# Nanobody mutations against a molybdopterin synthase sulfur carrier subunit

The nanobody covered a surface made of a strand, a loop and a helix, with hydrophobic side chains flanked by charged and polar ones. The target was the molybdopterin synthase sulfur carrier subunit from the Bacteroidota/Chlorobiota group.

Target sequence: MKITLRLFSVARDLAGFREQTMEIPAGSRAANILEILQDRNPKFAEWQHAVRIAVNQEYVSNDHPLHDGDDVAVIPPVSGG

Starting nanobody: DVQLVESGGGLVQPGGSLRLSCAASGDTDNILVIGWYRQAPGKQRELVATIHKRGGINYADSVKGRFTISRDNAKNTVYLQMNSLRPEDTAVYYCNAYVDIGLLNLRVYWGQGTLVTVSS

Backbone model:
């Protein structure tokens, strides 16, 4: 299934892009986005407990199911260090 | 390109076990996720399990405790050990691979499927 992934602040810097359509496994949950980011860049593991996930402009829990066409934002803490 | 070949399907009685294999070949270095899916007759394809490049593992609730996904990196092969099989596990099982072709633009490759039948 396809989602739009939006990355802010340190998440954008670690991934190397701001926004991209991404194919992910059907049945994925919000936490699986963080796993994929860590597979790409292990430094995301340092942030996994601090970032928040928003789906379609609403903050969600890590076990929130994703659906085709979802707009997913990865939002680190505002006070960057 | 990546090619995936499933094997290990067959007929088994309820309570039995099977081990499925998904052998990957070609440009395998950028595979980030390998997944097992199944499709029963008249139903939509559903996720069974995933294994991530860094070792993260996820299972569908219906198979937790009965199925185990694992990987042999030397053989580029992912396994699905299926124990305590039930008639509702009857399906064609597919593996797929999510390959990063740049900046998390993931391309998906599918195998041909292997049939698992659980029947007395």

Structures and outcomes alike were computed rather than measured, each effect coming from a comparison of how the predicted interfaces scored. Numbering is sequential along each chain, and residues belong to the nanobody unless marked as the target's.

At the start, CDR1 and CDR2 met the target helix around E35 to D39, while CDR3 lay along the target strand from Q20 to I24. Each design was built on and compared with the template, the best design up to that point.

## R54L+L106W

R54L+L106W was predicted to be highly damaging. In CDR2, R54 had lain against target Q38, D39 and P42, and in CDR3, L106 had touched target M22. The variant had no reliable placement, and either the lost charge or the bulky tryptophan could have been responsible.

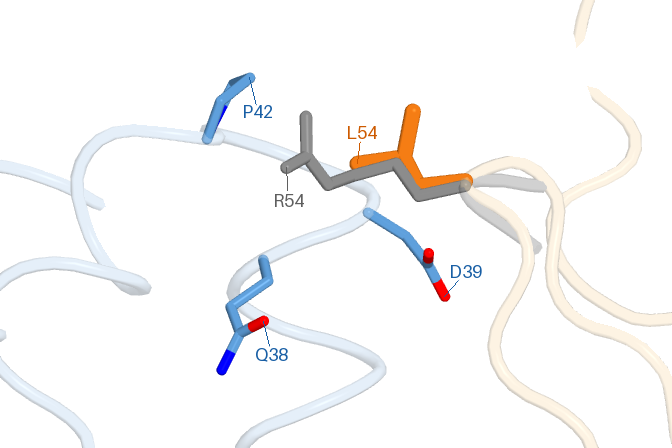
R54L, overlaid on the earlier pose, beside target Q38, D39 and P42, with the old side chain gray, the new one orange and target residues blue. Only one of the repeated predictions is pictured each time, with dashes for its possible hydrogen bonds; some don't hold up in repeat predictions, and the text doesn't count them.

## L32V+I57T

L32V+I57T was predicted to be helpful and became the template. In CDR1, leucine had rested on target D39, whereas valine met target I36, a more natural hydrophobic partner. T57 in CDR2 grazed target R29, where isoleucine had made no lasting contact. K53 also gained a salt bridge to target D39, and R54 a hydrogen bond to target Q38. Neither mutation could be credited separately.

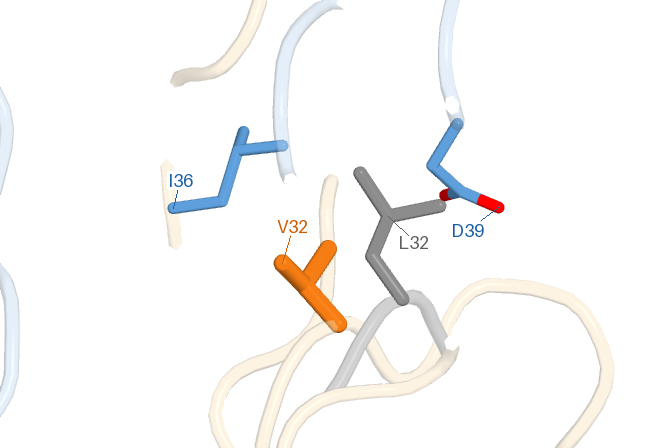
L32V with target I36 and D39.

## N58L+N105K

N58L+N105K was far inferior by the score. N58 in CDR2 had hydrogen-bonded to target R29 and N32, which a leucine side chain cannot do, while N105 in CDR3 had only brushed target Q20. The complex became uncertain, with the lost bonds the likelier cause.

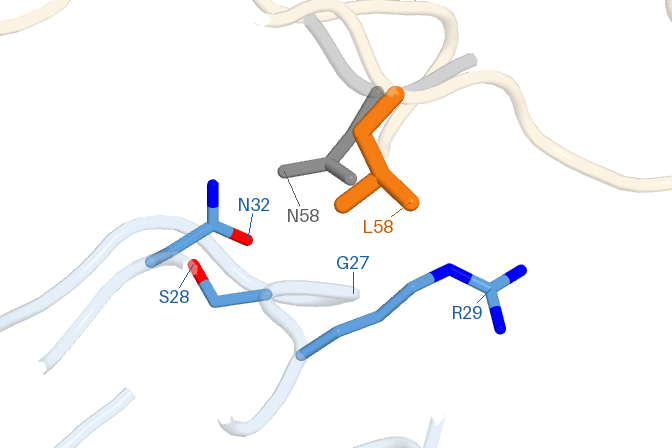
N58L near target G27, S28, R29 and N32.

## Y98I

Y98I was predicted to be harmful and left no dependable pose. The CDR3 tyrosine had covered target E23, I24 and P25. Aromatic rings pack well against proline, and a shorter, branched side chain probably could not cover the same stretch.

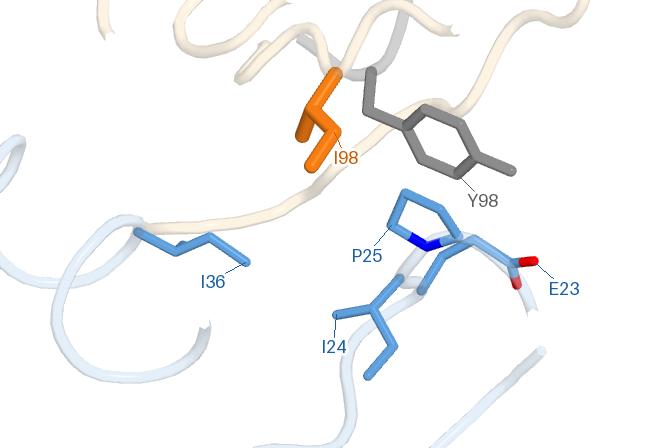
Y98I beside target E23, I24, P25 and I36.

## Y98F+L103F

Y98F+L103F was predicted to be deleterious. It removed the hydroxyl from the ring lying on target E23 to P25 and enlarged CDR3 residue 103, which had touched target F17 and made a backbone hydrogen bond to target Q20. With no trustworthy pose, the two effects could not be separated.

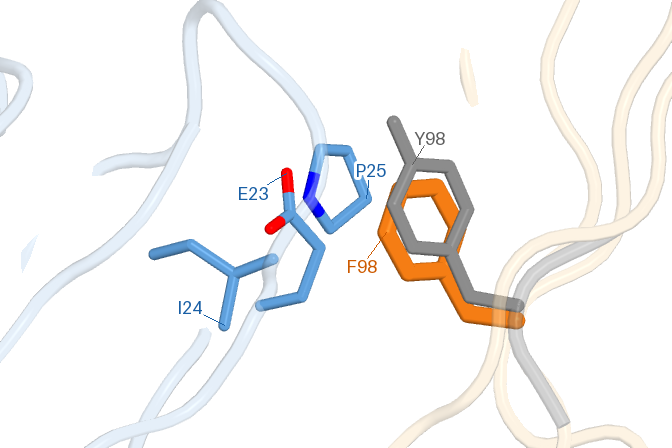
Y98F against target E23, I24 and P25.

## L104G

L104G was predicted to be severely damaging, and the binding mode became uncertain. This CDR3 leucine had nestled among target F17, M22, I36 and R40, between strand and helix. Glycine presumably left that largely hydrophobic patch uncovered and loosened the loop.

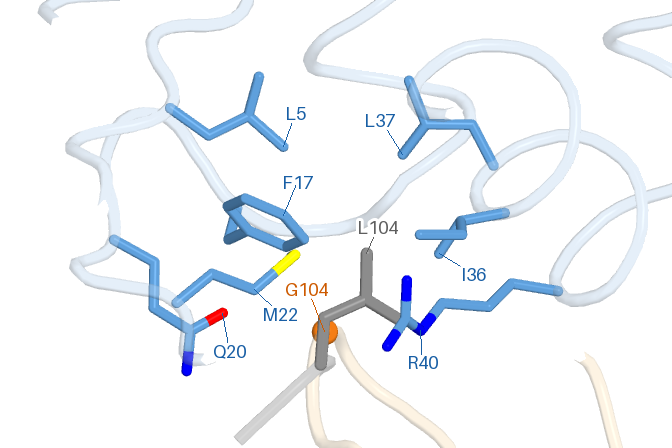
L104G among target L5, F17, Q20, M22, I36, L37 and R40.

## Y98E+L106I

The score placed Y98E+L106I far below the template. Glutamate replaced the ring on target E23 to P25, and isoleucine reshaped the contact with target M22. No convincing complex emerged, possibly because an acid beside target E23 added repulsion to the loss of packing.

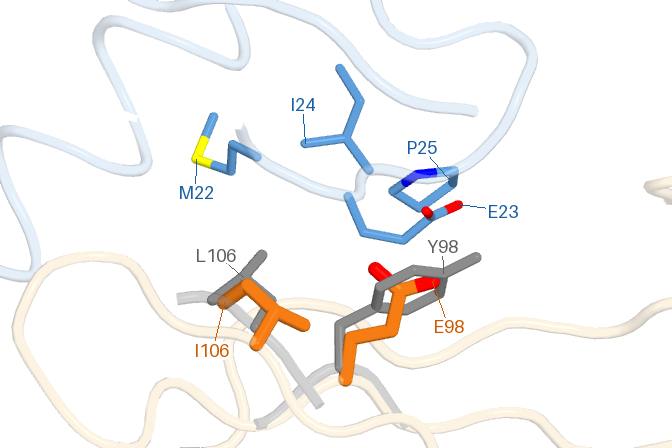
L106I and Y98E, overlaid on the earlier pose, with target M22, E23, I24 and P25.

## V33G+G55S

V33G+G55S was predicted to be very harmful and gave no settled pose. V33 in CDR1 had packed against target P25, and G55 in CDR2 had skimmed target E35. Lost packing or a strained CDR2 turn could each have explained the result.

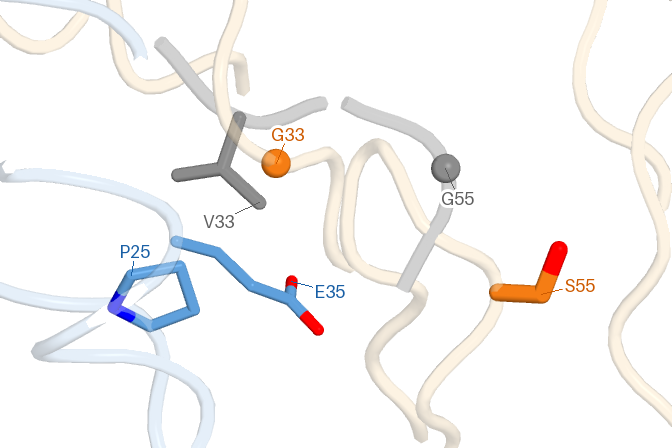
V33G and G55S with target P25 and E35.

## R54S+L103F

R54S+L103F was inferior by the score. Serine made a backbone hydrogen bond to target D39 but gave up arginine's packing along the helix and its bond to target Q38. F103 kept the backbone bond to target Q20 without packing on target F17.

Elsewhere, the salt bridge from K53 to target D39 and the backbone bond from G56 to target E35 disappeared. L47 reached target G27 and D61 paired with target R29, but these gains apparently did not compensate.

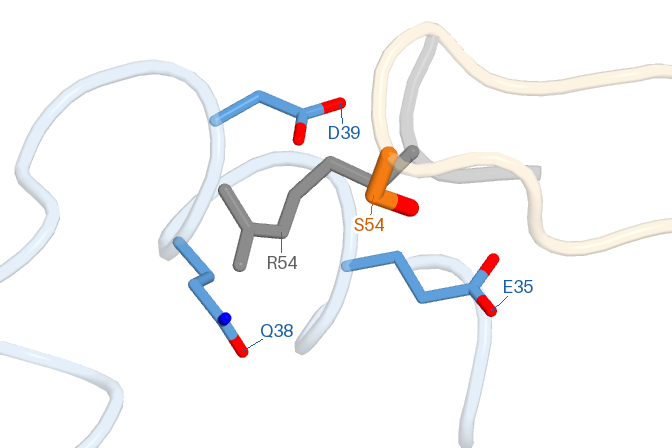
R54S beside target E35, Q38 and D39.

## L103K

L103K was predicted to be advantageous and was carried into the template. Like leucine, lysine touched target F17 and kept the backbone bond to target Q20. Its long chain may have supplied the packing while its charged tip suited solvent, although the unchanged contacts did not explain the gain.

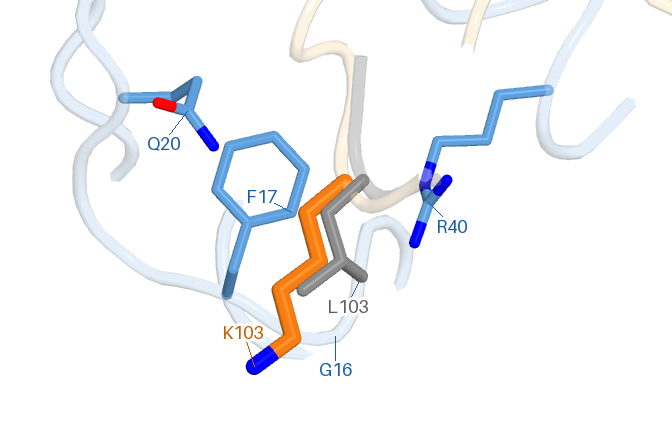
L103K near target G16, F17, Q20 and R40.

## N105R

N105R was predicted to be strongly deleterious, leaving the nanobody's position unresolved. Asparagine had made only a glancing contact with target Q20, too little to account for so large an effect.

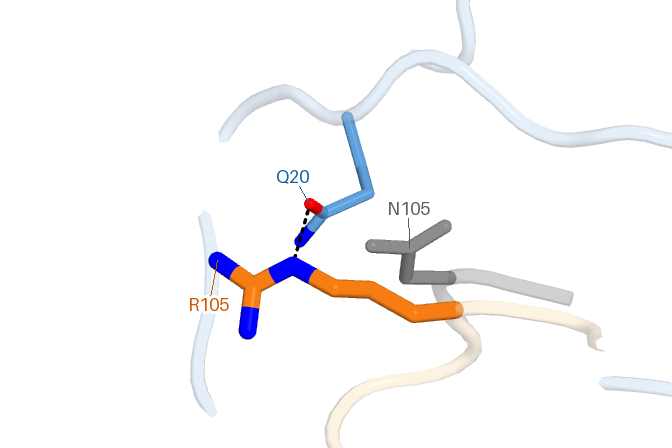
N105R next to target Q20.

## K53R

K53R proved far inferior by the score. The CDR2 arginine kept lysine's packing on target D39 and formed a salt bridge with it, but other contacts shifted. N58 traded its bond to target N32 for one to the backbone of target G27, K103 moved from target F17 to R40, and L104 gained a backbone bond to target Q20. The larger side chain may have nudged the whole interface into a poorer fit.

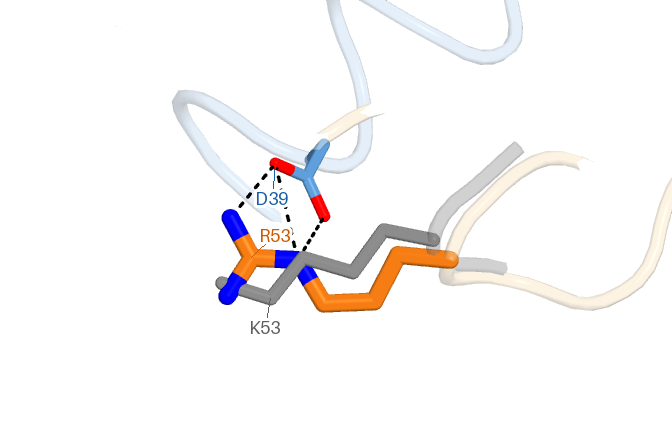
K53R with target D39.

## N58I

N58I was predicted to be highly harmful, with no reliable pose. Isoleucine could not replace the hydrogen bonds to target R29 and N32. Made alone, this mutation strengthened the case that the site needed a polar amide.

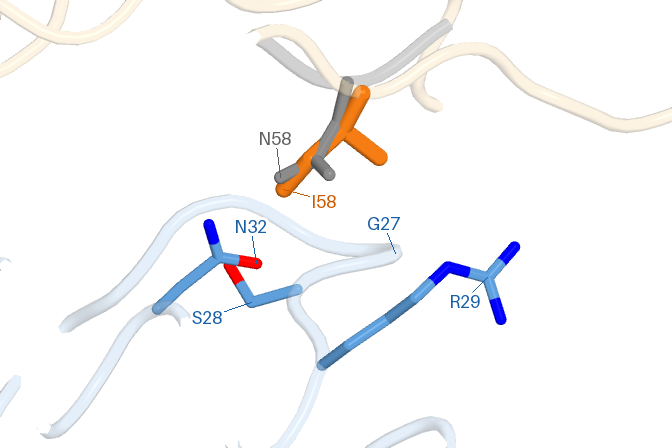
N58I near target G27, S28, R29 and N32.

## N105K+L106I

N105K+L106I was predicted to be neutral, and the template stayed as it was. Lysine brushed target Q20 as asparagine had, and isoleucine preserved leucine's packing on target M22 and E23. This tolerance suggested that N58L and Y98E had driven the earlier losses involving these mutations.

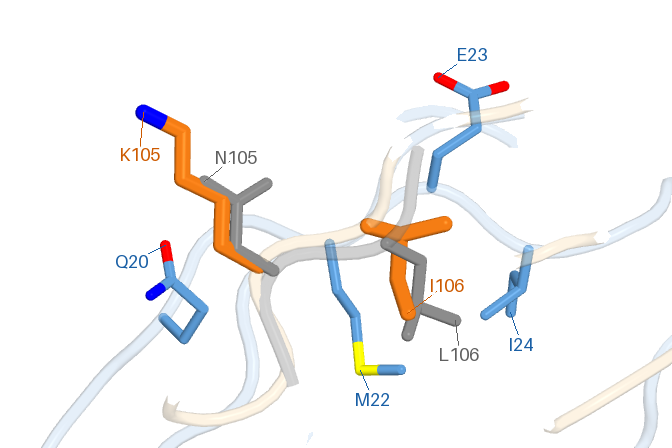
L106I and N105K along target Q20, M22, E23 and I24.

## N105Q

N105Q was predicted to be very damaging. Glutamine turned a light touch into hydrogen bonds with target Q20 and the backbone of target T21, but R54 lost its packing on target E35, and K103 on target F17. The new bonds may have come at the expense of the wider fit, though why lysine had been tolerated here, unlike glutamine and arginine, remained unclear.

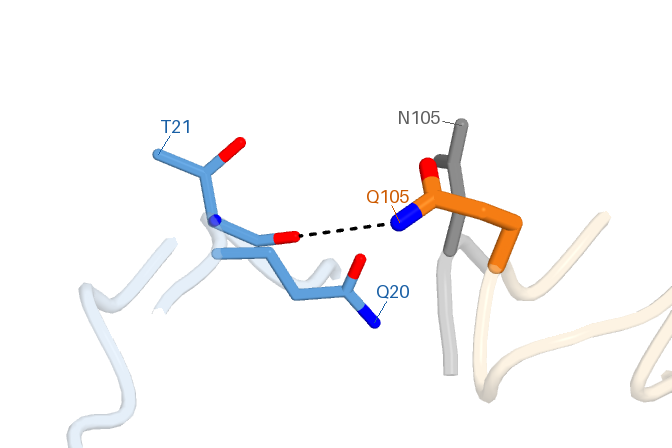
N105Q with target Q20 and T21.

## N58D+V108T

By the score, N58D+V108T was greatly inferior, and its pose was uncertain. Aspartate might have paired with target R29, but it lacked the hydrogen-bond donor of the amide that had also engaged target N32. Threonine made the CDR3 contact with target E23 more polar, so the blame could not be assigned.

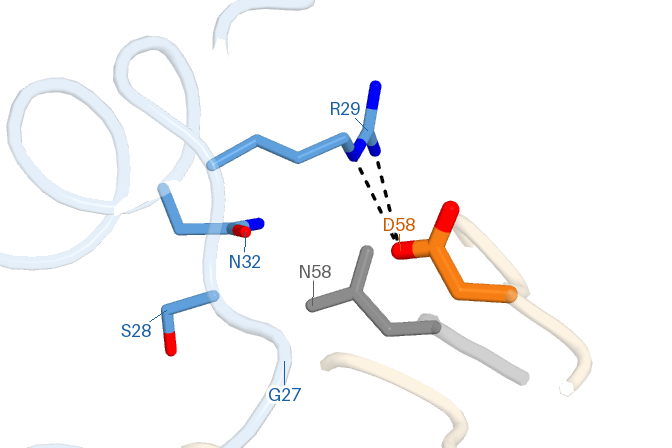
N58D near target G27, S28, R29 and N32.

## N58A+Y98F

N58A+Y98F was predicted to be severely deleterious and yielded no credible complex. Alanine removed the hydrogen bonds to target R29 and N32, while phenylalanine took the hydroxyl from the ring over target E23 to P25. The result matched the other losses at both positions without isolating either.

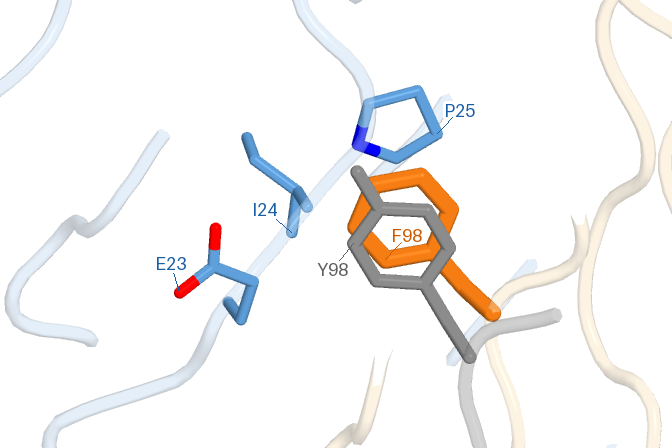
Y98F against target E23, I24 and P25.

## H52F

H52F was predicted to be highly beneficial and joined the template. Phenylalanine in CDR2 touched the same target residues as histidine: N32, E35 and I36. Its larger, nonpolar ring probably covered target I36 better and avoided burying polar nitrogens against the helix.

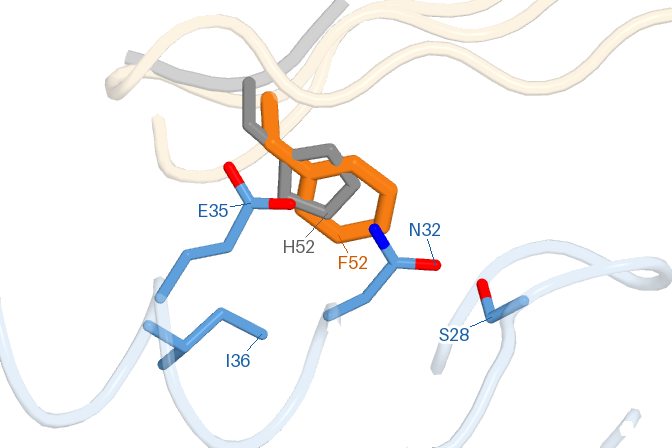
H52F with target S28, N32, E35 and I36.

## L106G

L106G was far inferior by the score and had no well-defined pose. Glycine removed the side chain resting on target M22. Since isoleucine had been tolerated, the position appeared to need a medium-sized hydrophobic group.

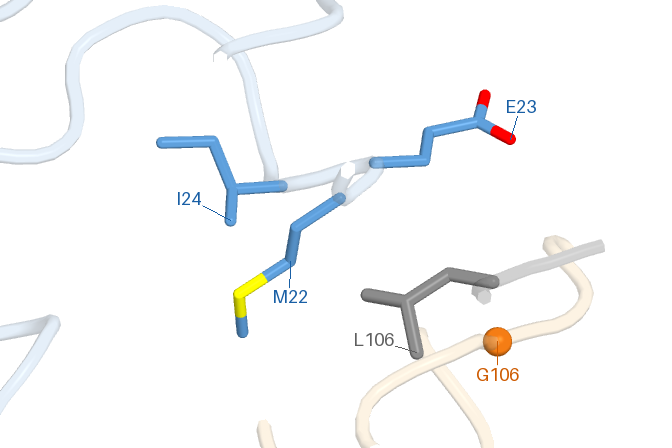
L106G beside target M22, E23 and I24.

## The best design

The best design carried L32V+H52F+I57T+L103K. It was far superior to the start by the score, and its interface was predicted with confidence.

Final nanobody: DVQLVESGGGLVQPGGSLRLSCAASGDTDNIVVIGWYRQAPGKQRELVATIFKRGGTNYADSVKGRFTISRDNAKNTVYLQMNSLRPEDTAVYYCNAYVDIGKLNLRVYWGQGTLVTVSS

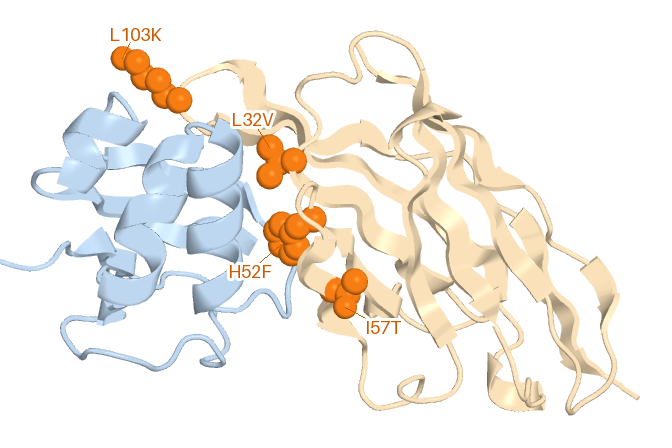
The whole final complex, with the target pale blue, the nanobody pale orange and side chains differing from the start as orange spheres.

## What the predictions favored on this target

The predictions favored hydrophobic cover across the target's strand and helix. F52 and V32 met target I36, L104 lay among target F17, M22 and I36, and leucine or isoleucine at 106 covered target M22. Tyrosine was preferred at 98, joining V33 and T50 around target P25.

Around this core, they favored specific polar partners: N58 for target R29 and N32, K53 for target D39, and D100 for target R40, although D100 was never varied. R54 lay along the target helix, and lysine suited 103, beside target F17 and Q20.

They disfavored glycine at 104 or 106, arginine at 53 or 105, glutamine at 105, and every design that replaced R54, N58 or Y98, though several of those carried a second mutation. Extra hydrogen bonds did not ensure a better prediction, and the clearest gain came from a more hydrophobic ring at an existing contact.